The target is a DUF397 domain-containing protein. Its binding site takes in the N-terminal strand, a short helix with the loop that follows it, and a second strand and loop further along the chain. The binder is a 124-residue nanobody.

Target sequence: MHHPIRNGIPSRNLGARGWTKPWSDDAGGACVEVKKLADGRVAVRQSTDPDGPALVFTPHEMTSFVTGVKAGDADFLL

Starting nanobody: DVQLVESGGGLVQPGGSLRLSCAYSGSISRVYAVDWYRQAPGKERELVAGIEPNYDGGADSTNYADSVKGRFTISRDSAKNTVYLQMNSLKPEDTAVYYCNAELLVRGEPYVYWGQGTQVTVSS

The two are predicted to dock like this:
Amino acid sequence: MHHPIRNGIPSRNLGARGWTKPWSDDAGGACVEVKKLADGRVAVRQSTDPDGPALVFTPHEMTSFVTGVKAGDADFLL
Amino acid sequence: DVQLVESGGGLVQPGGSLRLSCAYSGSISRVYAVDWYRQAPGKERELVAGIEPNYDGGADSTNYADSVKGRFTISRDSAKNTVYLQMNSLKPEDTAVYYCNAELLVRGEPYVYWGQGTQVTVSS
Repeated sequence: MHHPIRNGIPSRNLGARGWTKPWSDDAGGACVEVKKLADGRVAVRQSTDPDGPALVFTPHEMTSFVTGVKAGDADFLL
Repeated sequence: DVQLVESGGGLVQPGGSLRLSCAYSGSISRVYAVDWYRQAPGKERELVAGIEPNYDGGADSTNYADSVKGRFTISRDSAKNTVYLQMNSLKPEDTAVYYCNAELLVRGEPYVYWGQGTQVTVSS
């Protein structure tokens, strides 16, 4: 059984290795988890939905997002 | 045509040993990682051990779950396209279906492969 590693892959199929949530708030059980893939892409999932899809982003997309968040550009989401 | 085939499971007494094999074949451009998972009845699948090949002459990178450190050893034979899990000092708690999981580059595209599983039973 095999799956291409691309946007929408069921997150359980990526296995448990390398998922991290250093910003986790344990009170609600929900958080964003991320996994850095071998080719430099990044998978993103909802921690409470292990059978749900992961979104897969390029290194450039993640660099732009992280840079913007550090600059406060995502504060409107709060 | 890529295949991932597990073998080596069986019934063994506590304190015994088994060696699992995960053989991969076909048009594989690169092996990024090979991991062993296990799933006991009524439990979630858990990572047991993983290996990331080093193609530049150094040792492969390995990792282990705390529950198996010192008892299990993961290794790779690149000439045979096989990853092994040597399991020593087996305990009843190690009883599970063991799955091989591989992240492979196949014709320029990365895939994740799962084996069908091999049963390991540790019982008196």

Residues are numbered sequentially along each chain, not by an antibody scheme. All structures and binding effects here are computed from modelled interfaces, and none is measured. Each mutant is built on and compared with the template, the best design up to that point.

## Position 101

Is the N101H mutant predicted to bind the target more tightly than the template? Yes, it is predicted to bind more tightly.

In the binder's CDR3, N101 only grazes target N13. Histidine makes a hydrogen bond to the N13 backbone, and binder V112 gains contact with target L14. The larger side chain may fit better against this short helix. N101H joins the template.

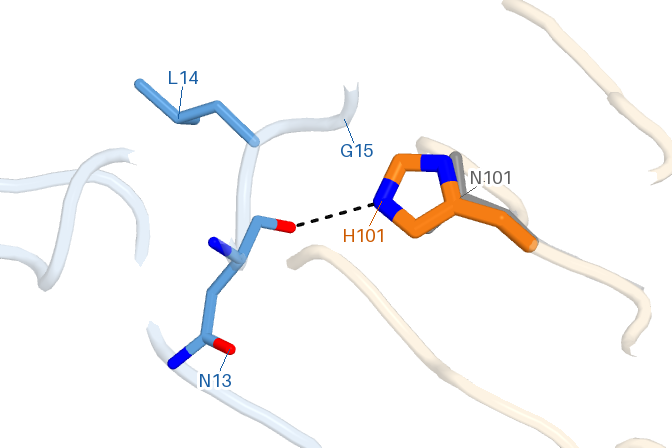
N101H beside target N13, L14 and G15, with the old side chain gray, the new one orange and target residues blue. Dashes in these pictures mark polar contacts in a single prediction; only those that persist from model to model count as bonds in the text.

## Positions 35, 101, 103 and 113

What is the net effect of D35G+H101L+E103N+Y113F on predicted binding? A large net loss.

In the template, CDR1 residue D35 forms a salt bridge with target R17. In CDR3, H101 bonds to target N13, E103 lies against I5, and Y113 against H2. The mutant has no reliable modelled pose, so its contacts are unknown. Losing the salt bridge is a plausible cause, but the four mutations cannot be separated.

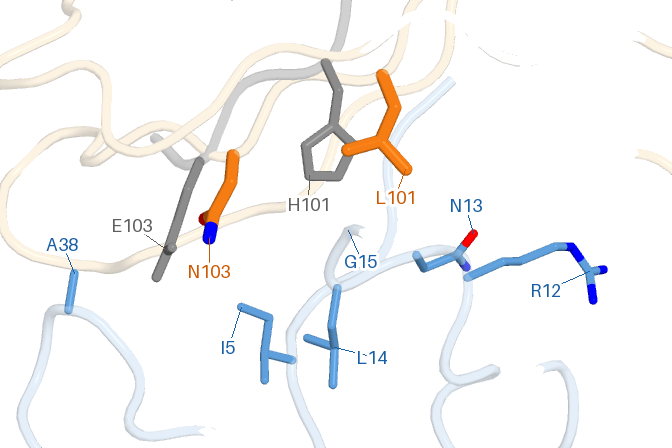
E103N and H101L with target I5, R12, N13, L14, G15 and A38.

## Positions 35, 101, 111 and 113

Does D35I+H101R+Y111H+Y113N make the binder stick better in the model? No, it makes predicted binding far worse.

Again no dependable pose emerges. Isoleucine cannot pair with the charge of target R17, and arginine brings a long, positive side chain to the spot beside target N13. Binder Y111 and Y113, which cover target H2 to P4, both become smaller and more polar. Any of these could contribute.

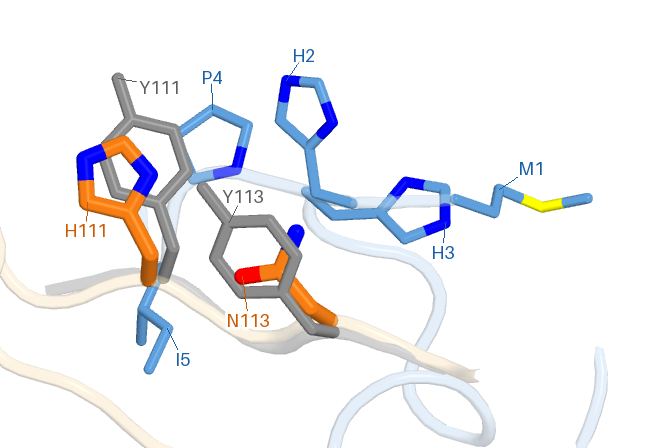
Y111H and Y113N laid onto the template's pose, with target M1 to I5.

## Position 101 again

What happens to predicted affinity when H101L is introduced alone? It holds steady.

Leucine gives up the hydrogen bond to target N13 and only brushes N13, L14 and G15. That bond therefore seems dispensable, and histidine's advantage over asparagine may owe more to size or shape. H101L alone also does not account for the large loss in the earlier mutant that carried it. The template keeps H101.

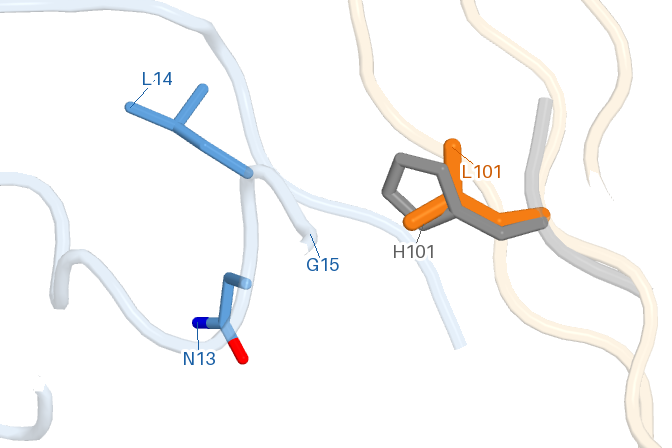
H101L beside target N13, L14 and G15.

## Position 111

Does Y111F bring about stronger predicted binding? No, it roughly matches the template.

Either ring at this CDR3 position rests on target H2, H3 and P4. The tyrosine hydroxyl appears to add little, and Y111 stays.

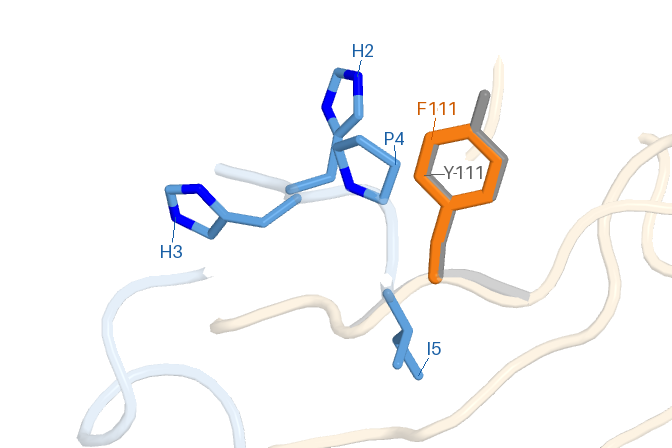
Y111F with target H2, H3, P4 and I5.

## Position 110

Does P110A sacrifice predicted binding strength? No, predicted strength improves.

CDR3 residue P110 lies against target I5 and shares a backbone hydrogen bond with it. Alanine instead contacts target A38 and D39, with its backbone bonding to D39. Binder E103 also leaves I5, gaining contact with A38 and a salt bridge to target K35. Binder A33 takes the place of L47 against target R17, and Y111 loses target H3.

Unlike proline, alanine has a backbone NH and no constraining ring, which may let CDR3 settle against the target's A38–D39 loop. P110A is carried forward.

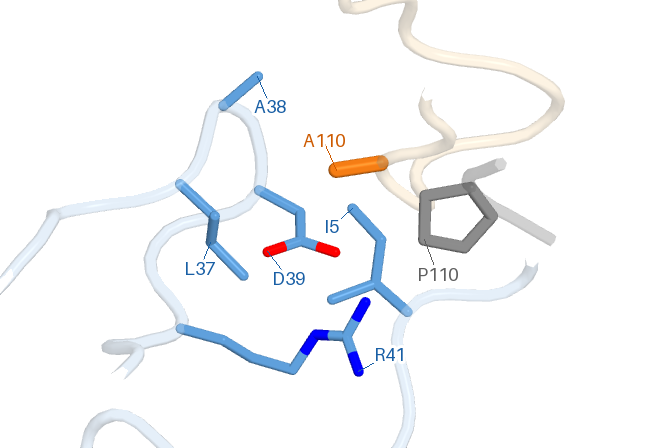
P110A with target I5, L37, A38, D39 and R41.

## Position 105

Is the L105V mutant expected to bind more tightly? No, predicted binding is essentially unchanged.

CDR3 residue L105 touches target A38 and D39, while the shorter valine reaches only A38. The D39 contact seems to be worth little here. L105 stays.

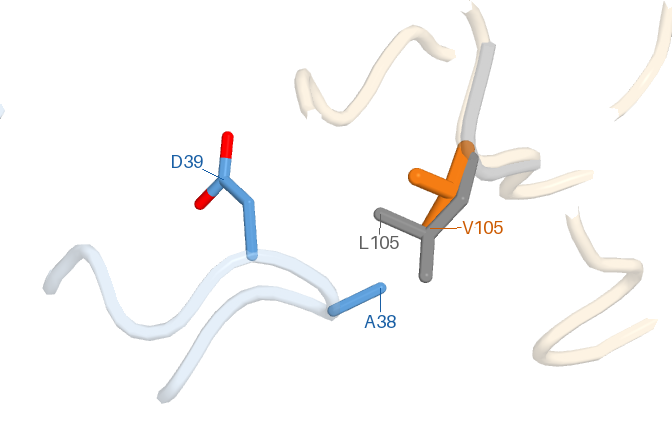
L105V with target A38 and D39.

## Position 51

What is the net effect of I51T on modelled binding? There is essentially none.

This CDR2 residue makes only glancing contact with target R17, whether it is isoleucine or threonine, so its polarity probably matters little to the interface. The template keeps I51.

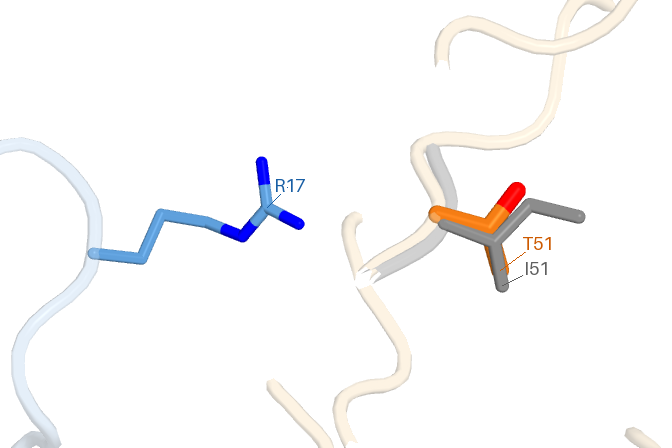
I51T near target R17.

## Positions 103, 108, 110 and 111

Does E103A+G108D+A110K+Y111E help the binder hold the target? No, predicted binding is far worse.

These CDR3 mutations remove E103's salt bridge to target K35 and put an acid at 108, close to the acidic target D39. They also place a long lysine where A110 meets target A38, and replace the ring lying on target H2 and P4 with glutamate. Each is a plausible liability, but the model finds no trustworthy pose and none can be singled out.

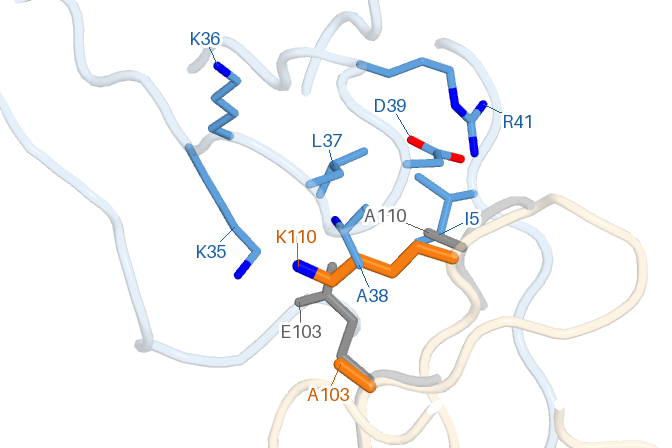
A110K and E103A laid onto the template's pose, with target I5, K35 to D39 and R41.

## An acid at 110

What happens to predicted affinity with A110D? It falls.

Aspartate sits close to the like charge of target D39, and its backbone bonds to target I5, as proline's did. Binder E103 returns to I5, losing its K35 salt bridge and its packing on A38. A new salt bridge between binder E109 and target R6 does not make up the difference. Charge repulsion may push CDR3 out of its better arrangement, and A110 stays.

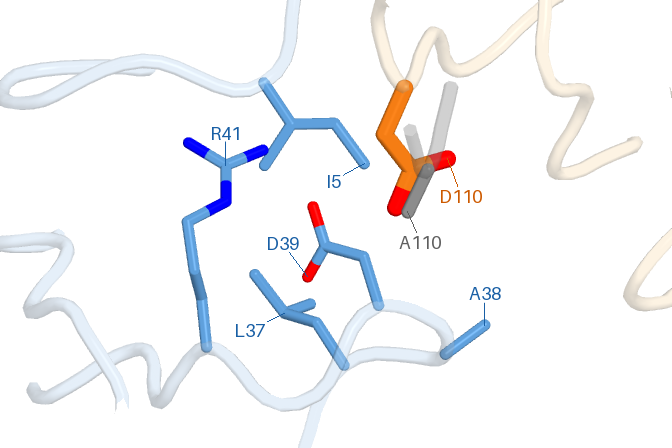
A110D with target I5, L37, A38, D39 and R41.

## Position 112

Does V112P bring about stronger modelled binding? No, modelled binding weakens.

CDR3 residue V112 shares a backbone hydrogen bond with target H3 and nestles against H3, I5 and L14. Proline keeps that packing and adds N13, but it has no NH to donate and the bond disappears. Binder E103 also loses its contacts with target A38. Backbone pairing with the N-terminal strand probably matters more than the extra packing, and V112 is retained.

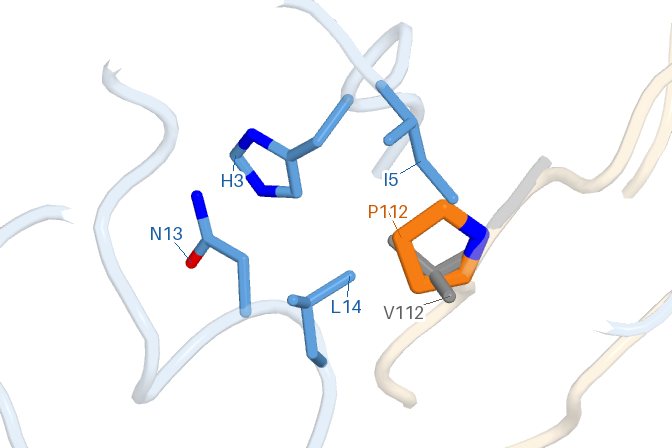
V112P with target H3, I5, N13 and L14.

## Glycine at 110

Does A110G sacrifice predicted binding strength? Yes, predicted strength is lost.

Glycine gives up target A38 and D39 and bonds to the I5 backbone. Binder E103 loses its salt bridge to target K35 and L105 loses A38, although E109 pairs with target R6. Since glycine has an NH and no charge, neither freeing the backbone nor avoiding repulsion is enough. Alanine's methyl group probably helps seat the loop, and the template keeps it.

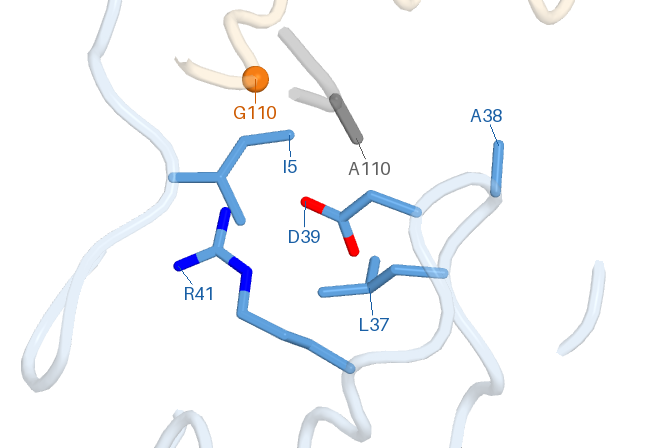
A110G with target I5, L37, A38, D39 and R41.

## Position 35

Does D35Y make the binder stick better in the model? No, predicted binding is far worse.

Tyrosine lies against target R17 but cannot form aspartate's salt bridge. The hydrogen bonds from binder H101 to target N13 and from E103 to A38 also vanish, despite new packing by binder N63 and W114. Both lost charge and added bulk may contribute. This single mutation supports the suspicion that losing D35 hurt the earlier combinations. D35 stays.

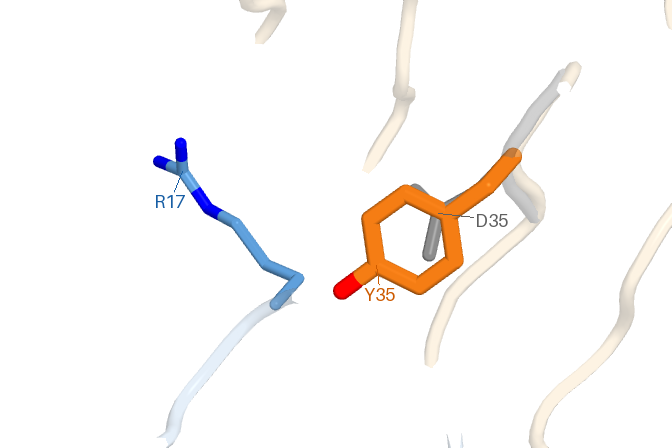
D35Y beside target R17.

## Positions 29, 50, 104 and 106

What happens to predicted affinity with S29D+G50S+L104V+V106I? It rises.

Binder positions 29 in CDR1 and 104 and 106 in CDR3 make no lasting target contact before or after, and 50 in CDR2 only skims target R17. Elsewhere, binder E103 gains a salt bridge to R17 and L47 regains contact with it, while Y111 loses target P4. The effect may be indirect, through loop shape, and no one mutation can be credited. All four enter the template.

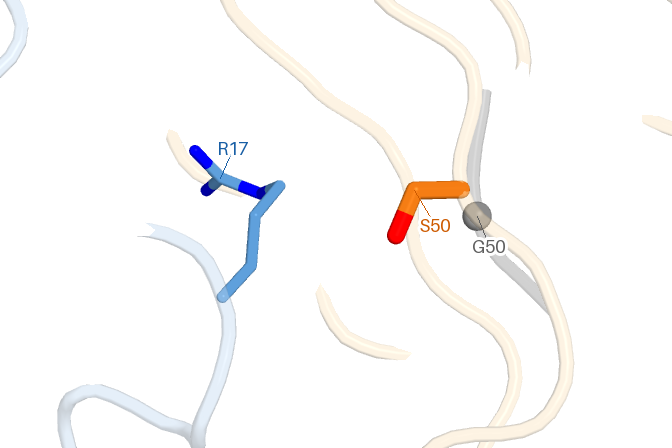
G50S near target R17.

## Positions 32, 35, 50 and 110

Does Y32S+D35L+S50R+A110S bring about stronger predicted binding? No, it is predicted to be much weaker.

No convincing pose is found. The mutations remove the CDR1 ring resting on target A38, delete the D35 salt bridge, put a positive charge near target R17, and make position 110 polar. The result fits the other D35 replacements, though the blame cannot be divided.

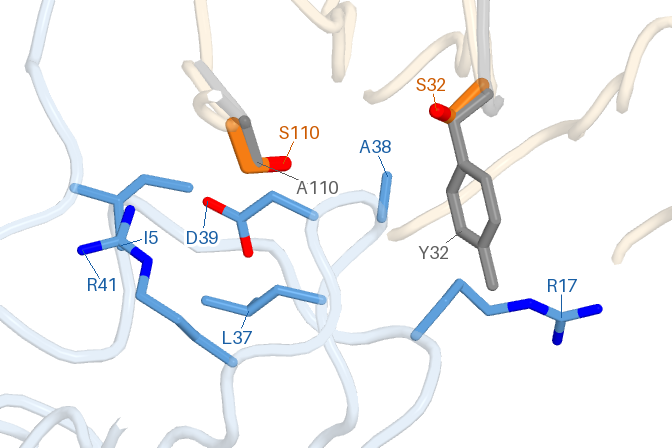
A110S and Y32S with target I5, R17, L37, A38, D39 and R41.

## Position 105 again

Does L105V sacrifice predicted binding strength on the current template? No, predicted strength is preserved.

As before, valine keeps target A38 and lets go of D39, so the mutations now flanking it have not changed this tolerance. L105 stays.

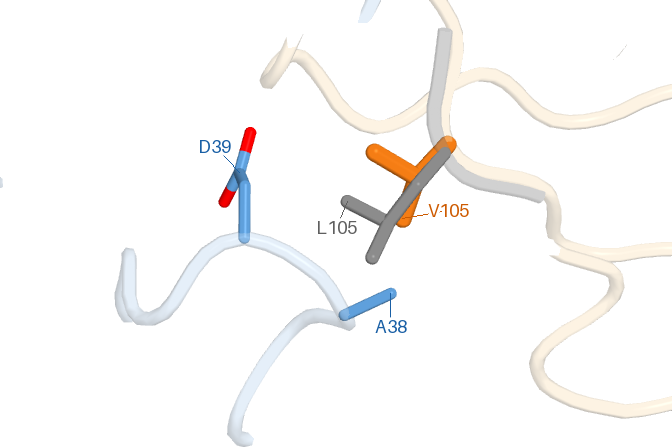
L105V on the current template, with target A38 and D39.

## What this target wants

The best design carries S29D+G50S+N101H+L104V+V106I+P110A. It is predicted to bind far better than the starting nanobody, with moderate confidence in its modelled interface.

Final sequence: DVQLVESGGGLVQPGGSLRLSCAYSGSIDRVYAVDWYRQAPGKERELVASIEPNYDGGADSTNYADSVKGRFTISRDSAKNTVYLQMNSLKPEDTAVYYCHAEVLIRGEAYVYWGQGTQVTVSS

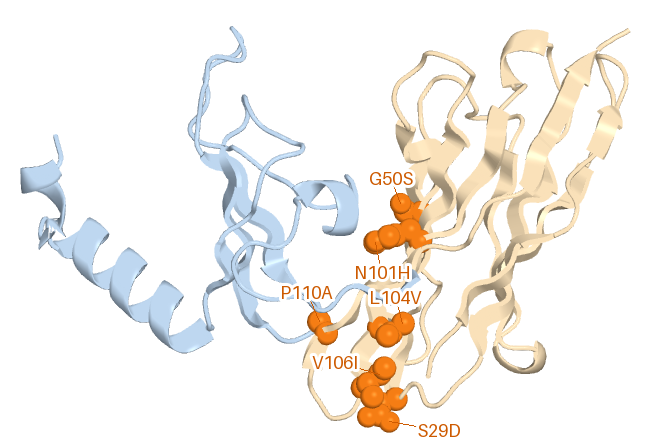
The final complex, with the target pale blue, the binder pale orange and side chains that differ from the start as orange spheres.

The predictions favor acidic binder residues facing the target's basic ones: D35 against R17, and E103 between R17 and K35, although E103 is never mutated alone. They favor alanine at binder 110 against target A38 and D39, and a residue at 112 that can both pair with the H3 backbone and pack on I5 and L14. Histidine or leucine serves at 101, tyrosine or phenylalanine at 111, and leucine or valine at 105. Binder framework residues Y37 and W114, never varied here, add hydrogen bonds to the target backbone.

The predictions argue against replacing D35, against proline at 112, and against proline, glycine or aspartate at 110, the last of which puts a like charge beside target D39.